# Tuning a nanobody against a DUF7678 domain-containing protein

Target, a DUF7678 domain-containing protein: MWSEGILTGPKTGVPYKYWVKHYEEGSEFGIDGGRISKLTIRRLNDHRDLCNYDRGWDVKPAGEVRAVYAMILEKYN

Starting nanobody, numbered sequentially along its chain: QVQLQESGGGLVQAGGSLRLSCAASGNISRSTYMGWYRQAPGKEREFVAGILASLTEYADSVKGRFTISRDNAKNTVYLQMNSLKPEDTAVYYCAANFFGVIGPYWGQGTQVTVSS

In silico complex, binder last:
Amino acid sequence: MWSEGILTGPKTGVPYKYWVKHYEEGSEFGIDGGRISKLTIRRLNDHRDLCNYDRGWDVKPAGEVRAVYAMILEKYN
Amino acid sequence: QVQLQESGGGLVQAGGSLRLSCAASGNISRSTYMGWYRQAPGKEREFVAGILASLTEYADSVKGRFTISRDNAKNTVYLQMNSLKPEDTAVYYCAANFFGVIGPYWGQGTQVTVSS
């Protein structure tokens, strides 16, 4: 199942877009064995991908993106 | 919609303590990022502390002196401010960040004044 949305960065106020593929059950492919198998977080003012997980880490969240990432995990993982 | 109301501000001597409260009217969930911000005269509003479920974050200038916490049963977020300094003088704002909303919901602010 795919979900997407917008979140505001809590320190900068800039909008981020996210795309998340999630399941009803956790798996070995999920983040921390959780339900999320794919996640992208994109900063909308410069369109840079600042978090990317695809059954494994590609780009880990850093800075305030860790807060945006934590919100998404709390909701979907 | 959510309305946020800060309380607990006031005048305190340097080295003293204050506890700020932010009561939310409306639904706050585990995925709602709650934060405290402050704005001193002539300066831009700055991040102070934030909380989400098990995650807490602090500005470097307040680490070890301030503690953020939340009481989900009371729909309230707190900021415990210890070892206060004159430089902590500001209006303190509570804010809530939700999914699907651009920008946070802001409270009206509460004044904290730290005298030397």

Every structure and every verdict on binding here comes from computation rather than experiment.

## Along the target's helix

Trial 1 makes the mutation L55F in CDR2, and predicted binding stays about level with the reference, the best design so far and for now the starting nanobody. L55 only grazes the target's A67 and A70, while the larger phenylalanine rests against R66 and A67. Elsewhere, the binder's L52 reaches target E74 and its F99 reaches target Y76, but G100 loses a backbone hydrogen bond to target I6. These gains and losses may offset each other, and L55 stays.

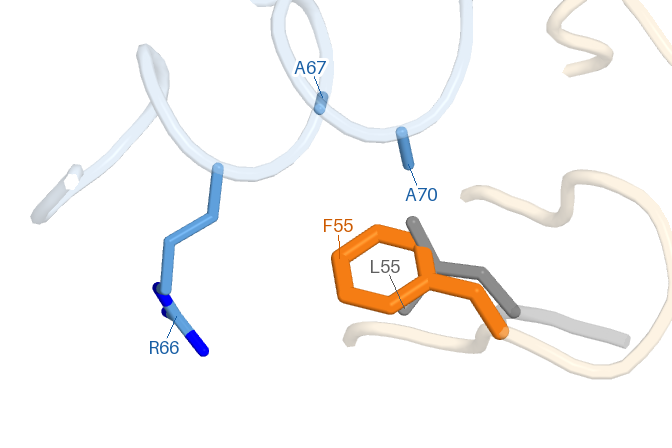
L55F beside target R66, A67 and A70, with the old side chain in gray, the new one in orange and target residues in blue. These views use one predicted model apiece and draw its polar contacts as dashes; the text counts only contacts that most of the models share.

Trial 2 tests S31A in CDR1, which the calculation strongly disfavors. S31 lies against E74 and K75 of the target's helix, and with alanine the binder has no reliably predicted placement. The mutation removes only a hydroxyl, so that small polar group may suit these charged neighbors or help shape CDR1. S31 is kept.

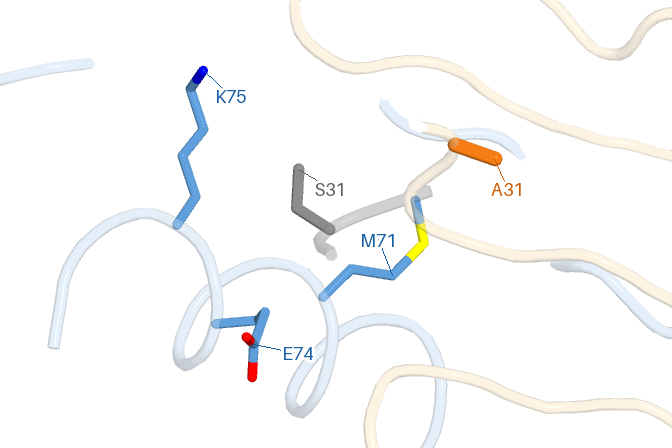
S31A near target M71, E74 and K75, with the variant overlaid on the reference's pose.

## Around the target's strand and loop

In trial 3, N97F+G103F in CDR3 comes out ahead in the prediction. N97 makes only glancing contact with the target's T8, P10 and M71, whereas F97 settles against T8 and P10. Aromatic rings often pair well with proline. Position 103 gives up its backbone hydrogen bond to T8 and has no lasting contact as phenylalanine, but the binder's I102 now bonds to T8. G100 loses its bond to target I6. Credit cannot be divided between the two mutations, and both enter the reference.

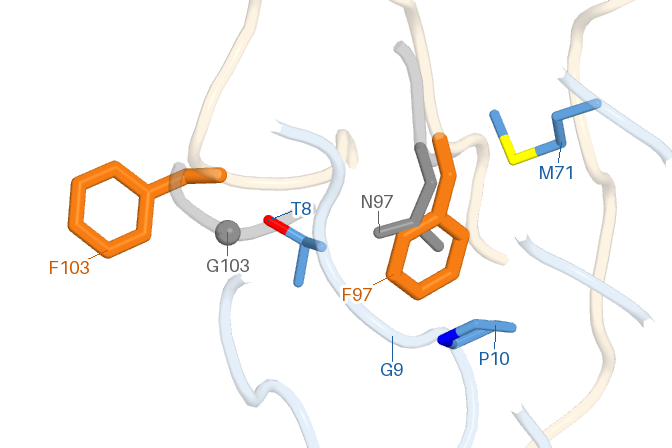
N97F+G103F beside target T8, G9, P10 and M71.

Trial 4 combines L52E in CDR2 with F97L in CDR3, and the variant is expected to be a much weaker binder. In the reference, L52 touches the target's A70, M71 and E74, and F97 covers T8 and P10. The variant cannot be placed with confidence. Glutamate brings a negative charge near E74 and leucine removes the ring beside P10, so either or both could be responsible. Neither is kept.

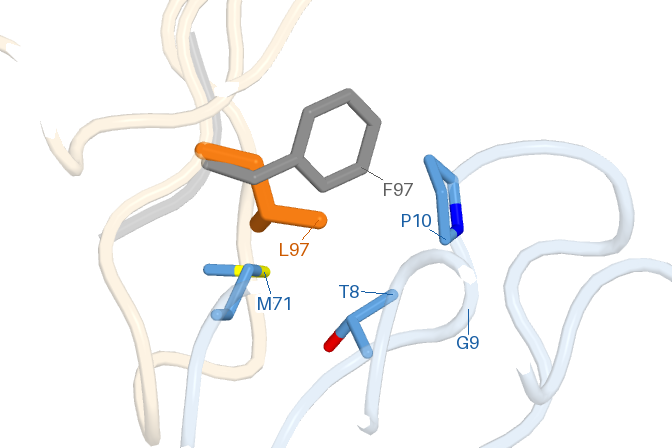
F97L near target T8, P10 and M71, with the variant overlaid on the reference's pose.

Trial 5 changes CDR1 with R30K+Y33D and falls far behind in the prediction. R30 had formed a salt bridge with target E74, and Y33 had lain across P10, A67 and M71. The binder now docks differently: K30 has no consistent partner, while D33 forms a salt bridge with target K21 and a hydrogen bond with Y23. Aspartate is a poor chemical match for the original nonpolar patch, though the lysine may also contribute. Both mutations are dropped.

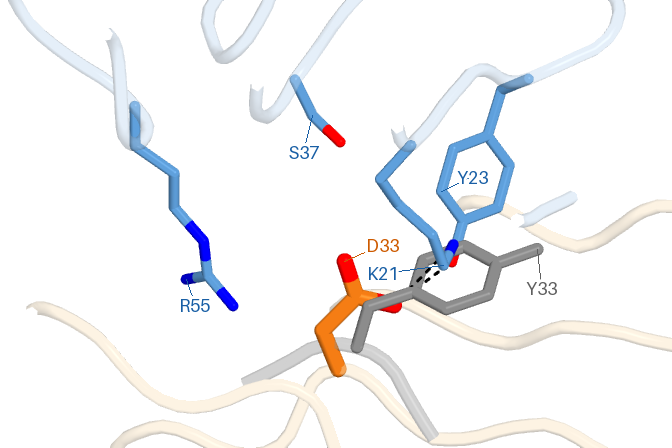
Y33D near target K21, Y23, S37 and R55, with the reference binder overlaid on the variant's pose.

With I102L in CDR3, trial 6 leaves predicted binding essentially unchanged. Both residues make a hydrogen bond to target T8 through their backbone, which plausibly explains why exchanging similar side chains matters little. The reference retains I102.

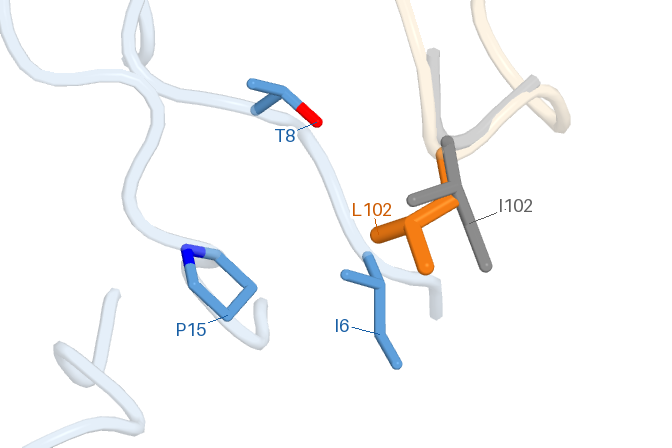
I102L beside target I6, T8 and P15.

## CDR1 and CDR2 between helix and loop

Trial 7 introduces L52Y in CDR2, and the calculation has no real preference. Tyrosine keeps the leucine's contacts with target A70 and M71 but not E74. The binder's L55 gains target R66, while S31 loses target K75, Y33 loses target M71, and E57 loses its salt bridge to target K11. The contacts do not explain why these losses cost so little. L52 remains.

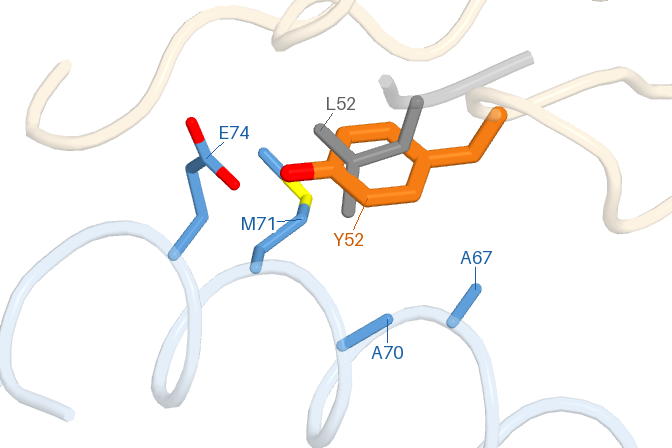
L52Y beside target A67, A70, M71 and E74.

Trial 8, Y33N in CDR1, is predicted to diminish binding sharply. Tyrosine spans the target's loop at P10 and its helix at A67 and M71, but the short, polar asparagine touches only P10. The binder's R30 and S31 also lose packing against target E74 and K75, respectively. New contacts from L55 to target R66 and from F99 to target Y76 apparently cannot make up for the uncovered nonpolar surface, and Y33 stays.

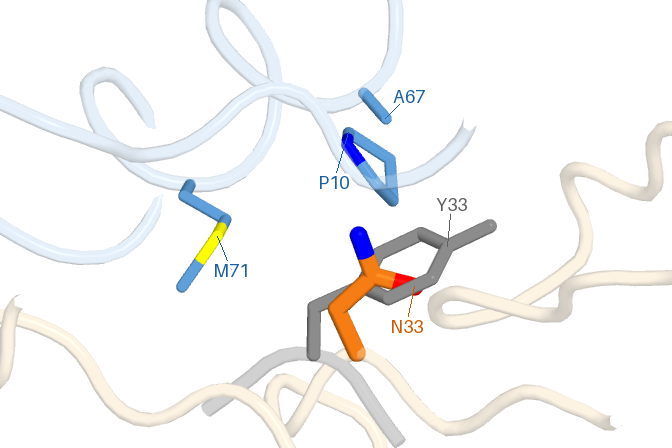
Y33N beside target P10, A67 and M71.

Trial 9 makes E57V in CDR2, a mutation heavily disfavored by the calculation. E57 forms a salt bridge with K11 in the target's loop, and with valine no dependable binding arrangement emerges. A short, uncharged side chain cannot pair with lysine, which may be the cause. However, the bridge also disappeared in trial 7 at little cost, so valine may bring problems of its own. E57 is retained.

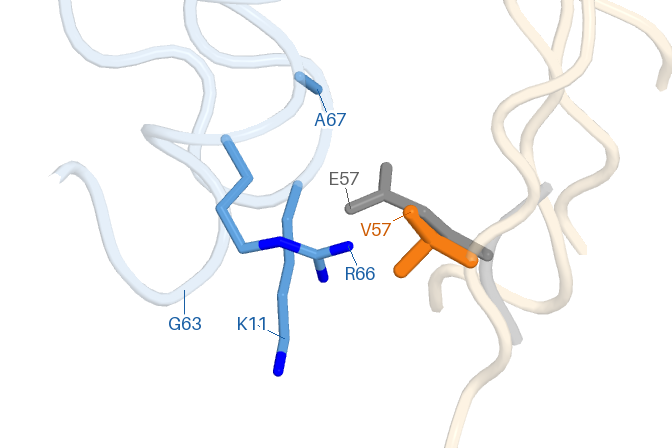
E57V near target K11, G63, R66 and A67.

In trial 10, the CDR1 mutation Y33M gives what is expected to be a far weaker binder. Methionine touches target P10, A67 and M71 just as tyrosine does, and the binder's E57 even gains a salt bridge with target R66. The contacts alone therefore do not account for the result. Together with Y33N, it suggests that the site needs tyrosine's flat, rigid ring or its hydroxyl, and that nonpolar reach is not enough. The reference keeps Y33.

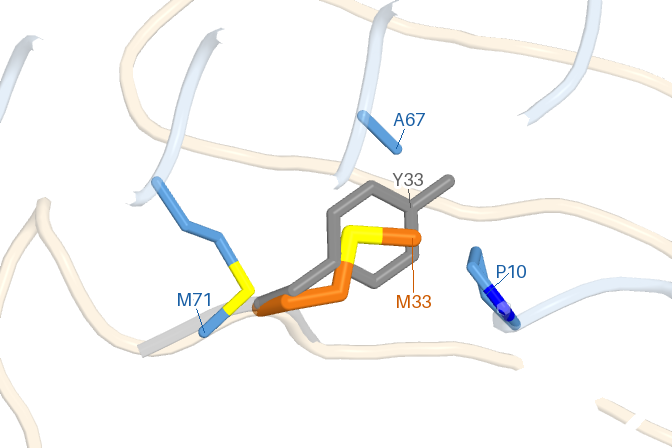
Y33M beside target P10, A67 and M71.

Trial 11 returns to CDR2 with L55M, which is predicted to boost binding. Leucine and methionine both lean on target A67, so no new partner explains the gain. A slender, flexible side chain may fit this part of the helix better than branched leucine or the bulky phenylalanine tried earlier. M55 joins the reference.

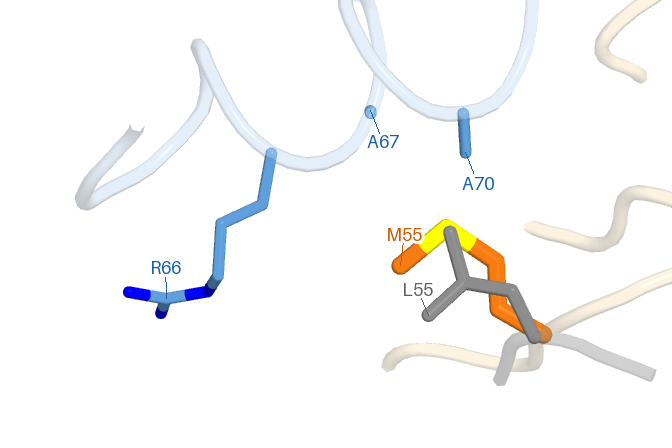
L55M beside target R66, A67 and A70.

## The nonpolar surface from strand to helix

Trial 12 tests F97L alone in CDR3, and it comes out behind in the prediction. Leucine still meets target T8 and P10, but probably covers them less well than a broad ring does. This suggests that F97L contributed to the drop in trial 4, though it does not reveal the share of L52E. F97 stays.

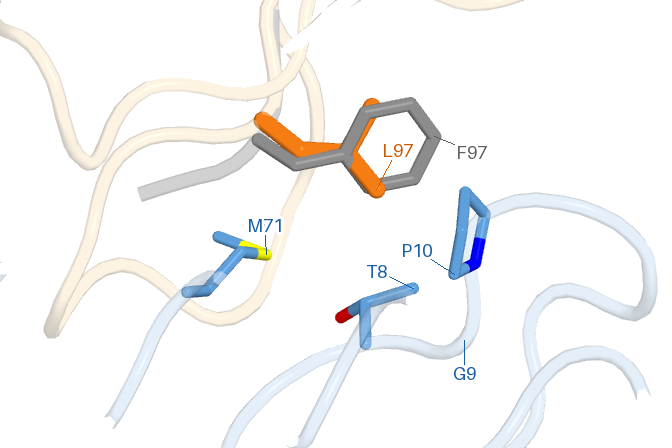
F97L beside target T8, G9, P10 and M71.

Trial 13, F99N in CDR3, is disfavored by the calculation. F99 sits among L7 and Y18 of the target's strands and M71, I72 and K75 of its helix. Asparagine keeps L7, Y18 and K75 and adds a hydrogen bond to Y18, but loses M71 and I72. The new bond seems a poor exchange for hydrophobic packing in this largely nonpolar pocket, and the mutation is discarded.

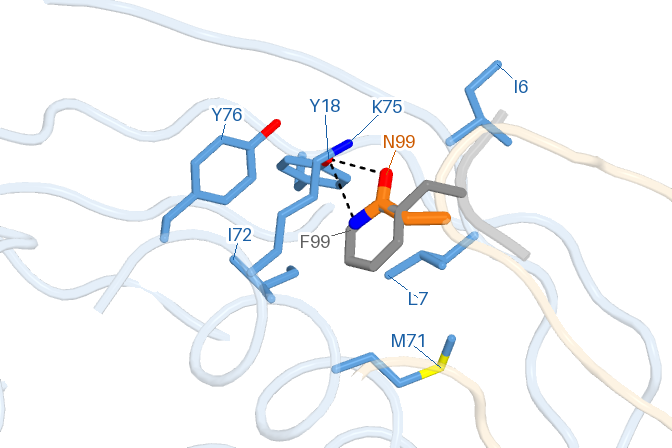
F99N among target L7, Y18, M71, I72 and K75.

For trial 14, the mutation is F97M in CDR3, and it is predicted to diminish binding greatly. Methionine holds on to target P10 but loses the phenylalanine's contact with T8. With both leucine and methionine trailing, the ring's shape probably matters beyond its hydrophobicity. F97 is kept.

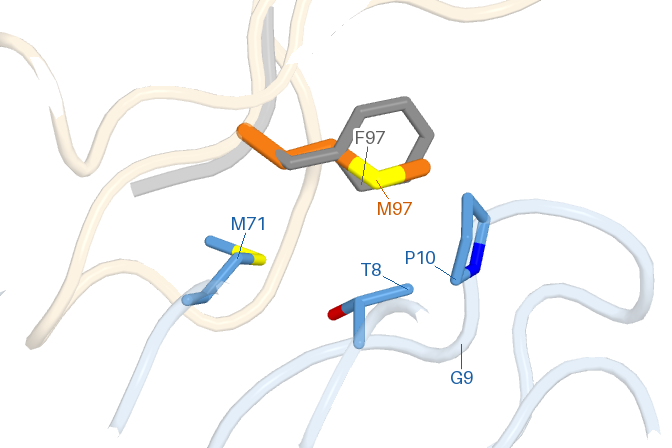
F97M beside target T8, G9, P10 and M71.

Trial 15 places F99L in CDR3 and is expected to yield a stronger binder. Leucine preserves the phenylalanine's contacts with target L7, Y18, M71, I72 and K75. Around it, the binder's G100 gains a backbone hydrogen bond to target Y18, I102 meets target I6, and M55 extends to target A70. A smaller side chain that remains nonpolar, unlike asparagine, may fill the pocket while letting its neighbors settle closer. This variant becomes the reference.

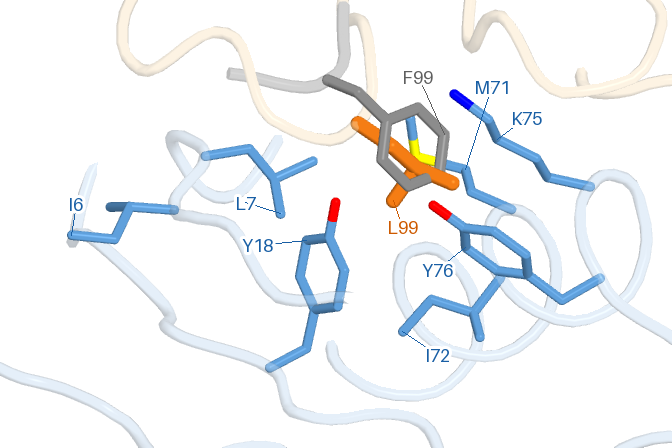
F99L among target L7, Y18, M71, I72 and K75.

Trial 16 tries L52S in CDR2, which comes out roughly even in the prediction. Serine makes no persistent contact where leucine touched target A70 and M71, and the binder's M55 also loses A70. Since both tyrosine and serine are tolerated, packing at position 52 appears to contribute little. L52 stays.

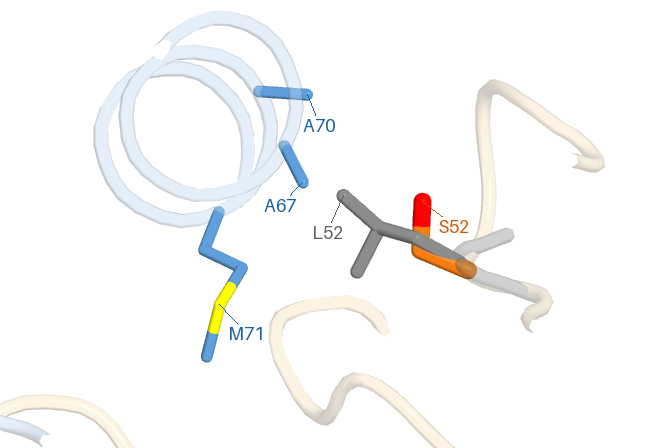
L52S beside target A67, A70 and M71.

## What this target wants

The best design, from trial 15, carries L55M+N97F+F99L+G103F. It comes out far ahead of the starting nanobody in the prediction, with a confidently modelled interface.

Final sequence: QVQLQESGGGLVQAGGSLRLSCAASGNISRSTYMGWYRQAPGKEREFVAGILASMTEYADSVKGRFTISRDNAKNTVYLQMNSLKPEDTAVYYCAAFFLGVIFPYWGQGTQVTVSS

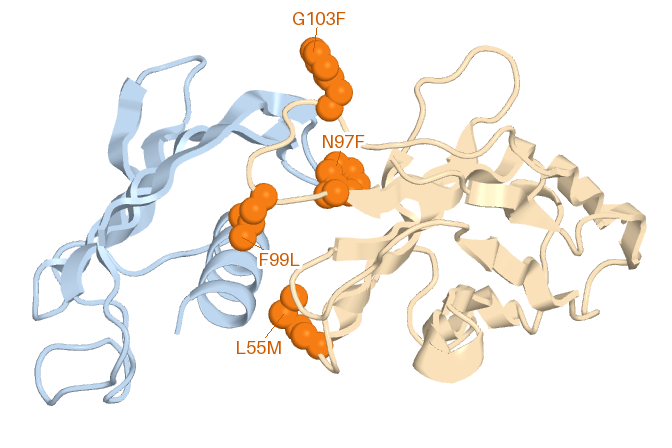
The whole final complex, with the target in pale blue, the binder in pale orange and side chains that differ from the start as orange spheres.

The predictions favor a nonpolar center with carefully matched shapes. The binder's Y33 spans target P10, A67 and M71, and its F97 covers T8 and P10, both preferring their aromatic rings to every replacement tried. Position 99 does best with leucine in the pocket between strands and helix, and position 55 with methionine against A67 and A70. The CDR3 backbone adds hydrogen bonds to target T8 and Y18, while framework residues Y37 and F47, never varied, meet target P10 and K11.

At the polar rim, the calculation favors keeping S31 beside target E74 and K75, and E57 opposite target K11. R30 pairs with target E74, although it was never changed alone. Likewise, F103 has no demonstrated benefit of its own. There is room to vary position 52, which accepts tyrosine or serine, and position 102, which accepts leucine.

The predictions argue against removing the rings at 33 and 97, putting a small polar residue into the pocket at 99, or replacing S31 and E57 with small nonpolar side chains.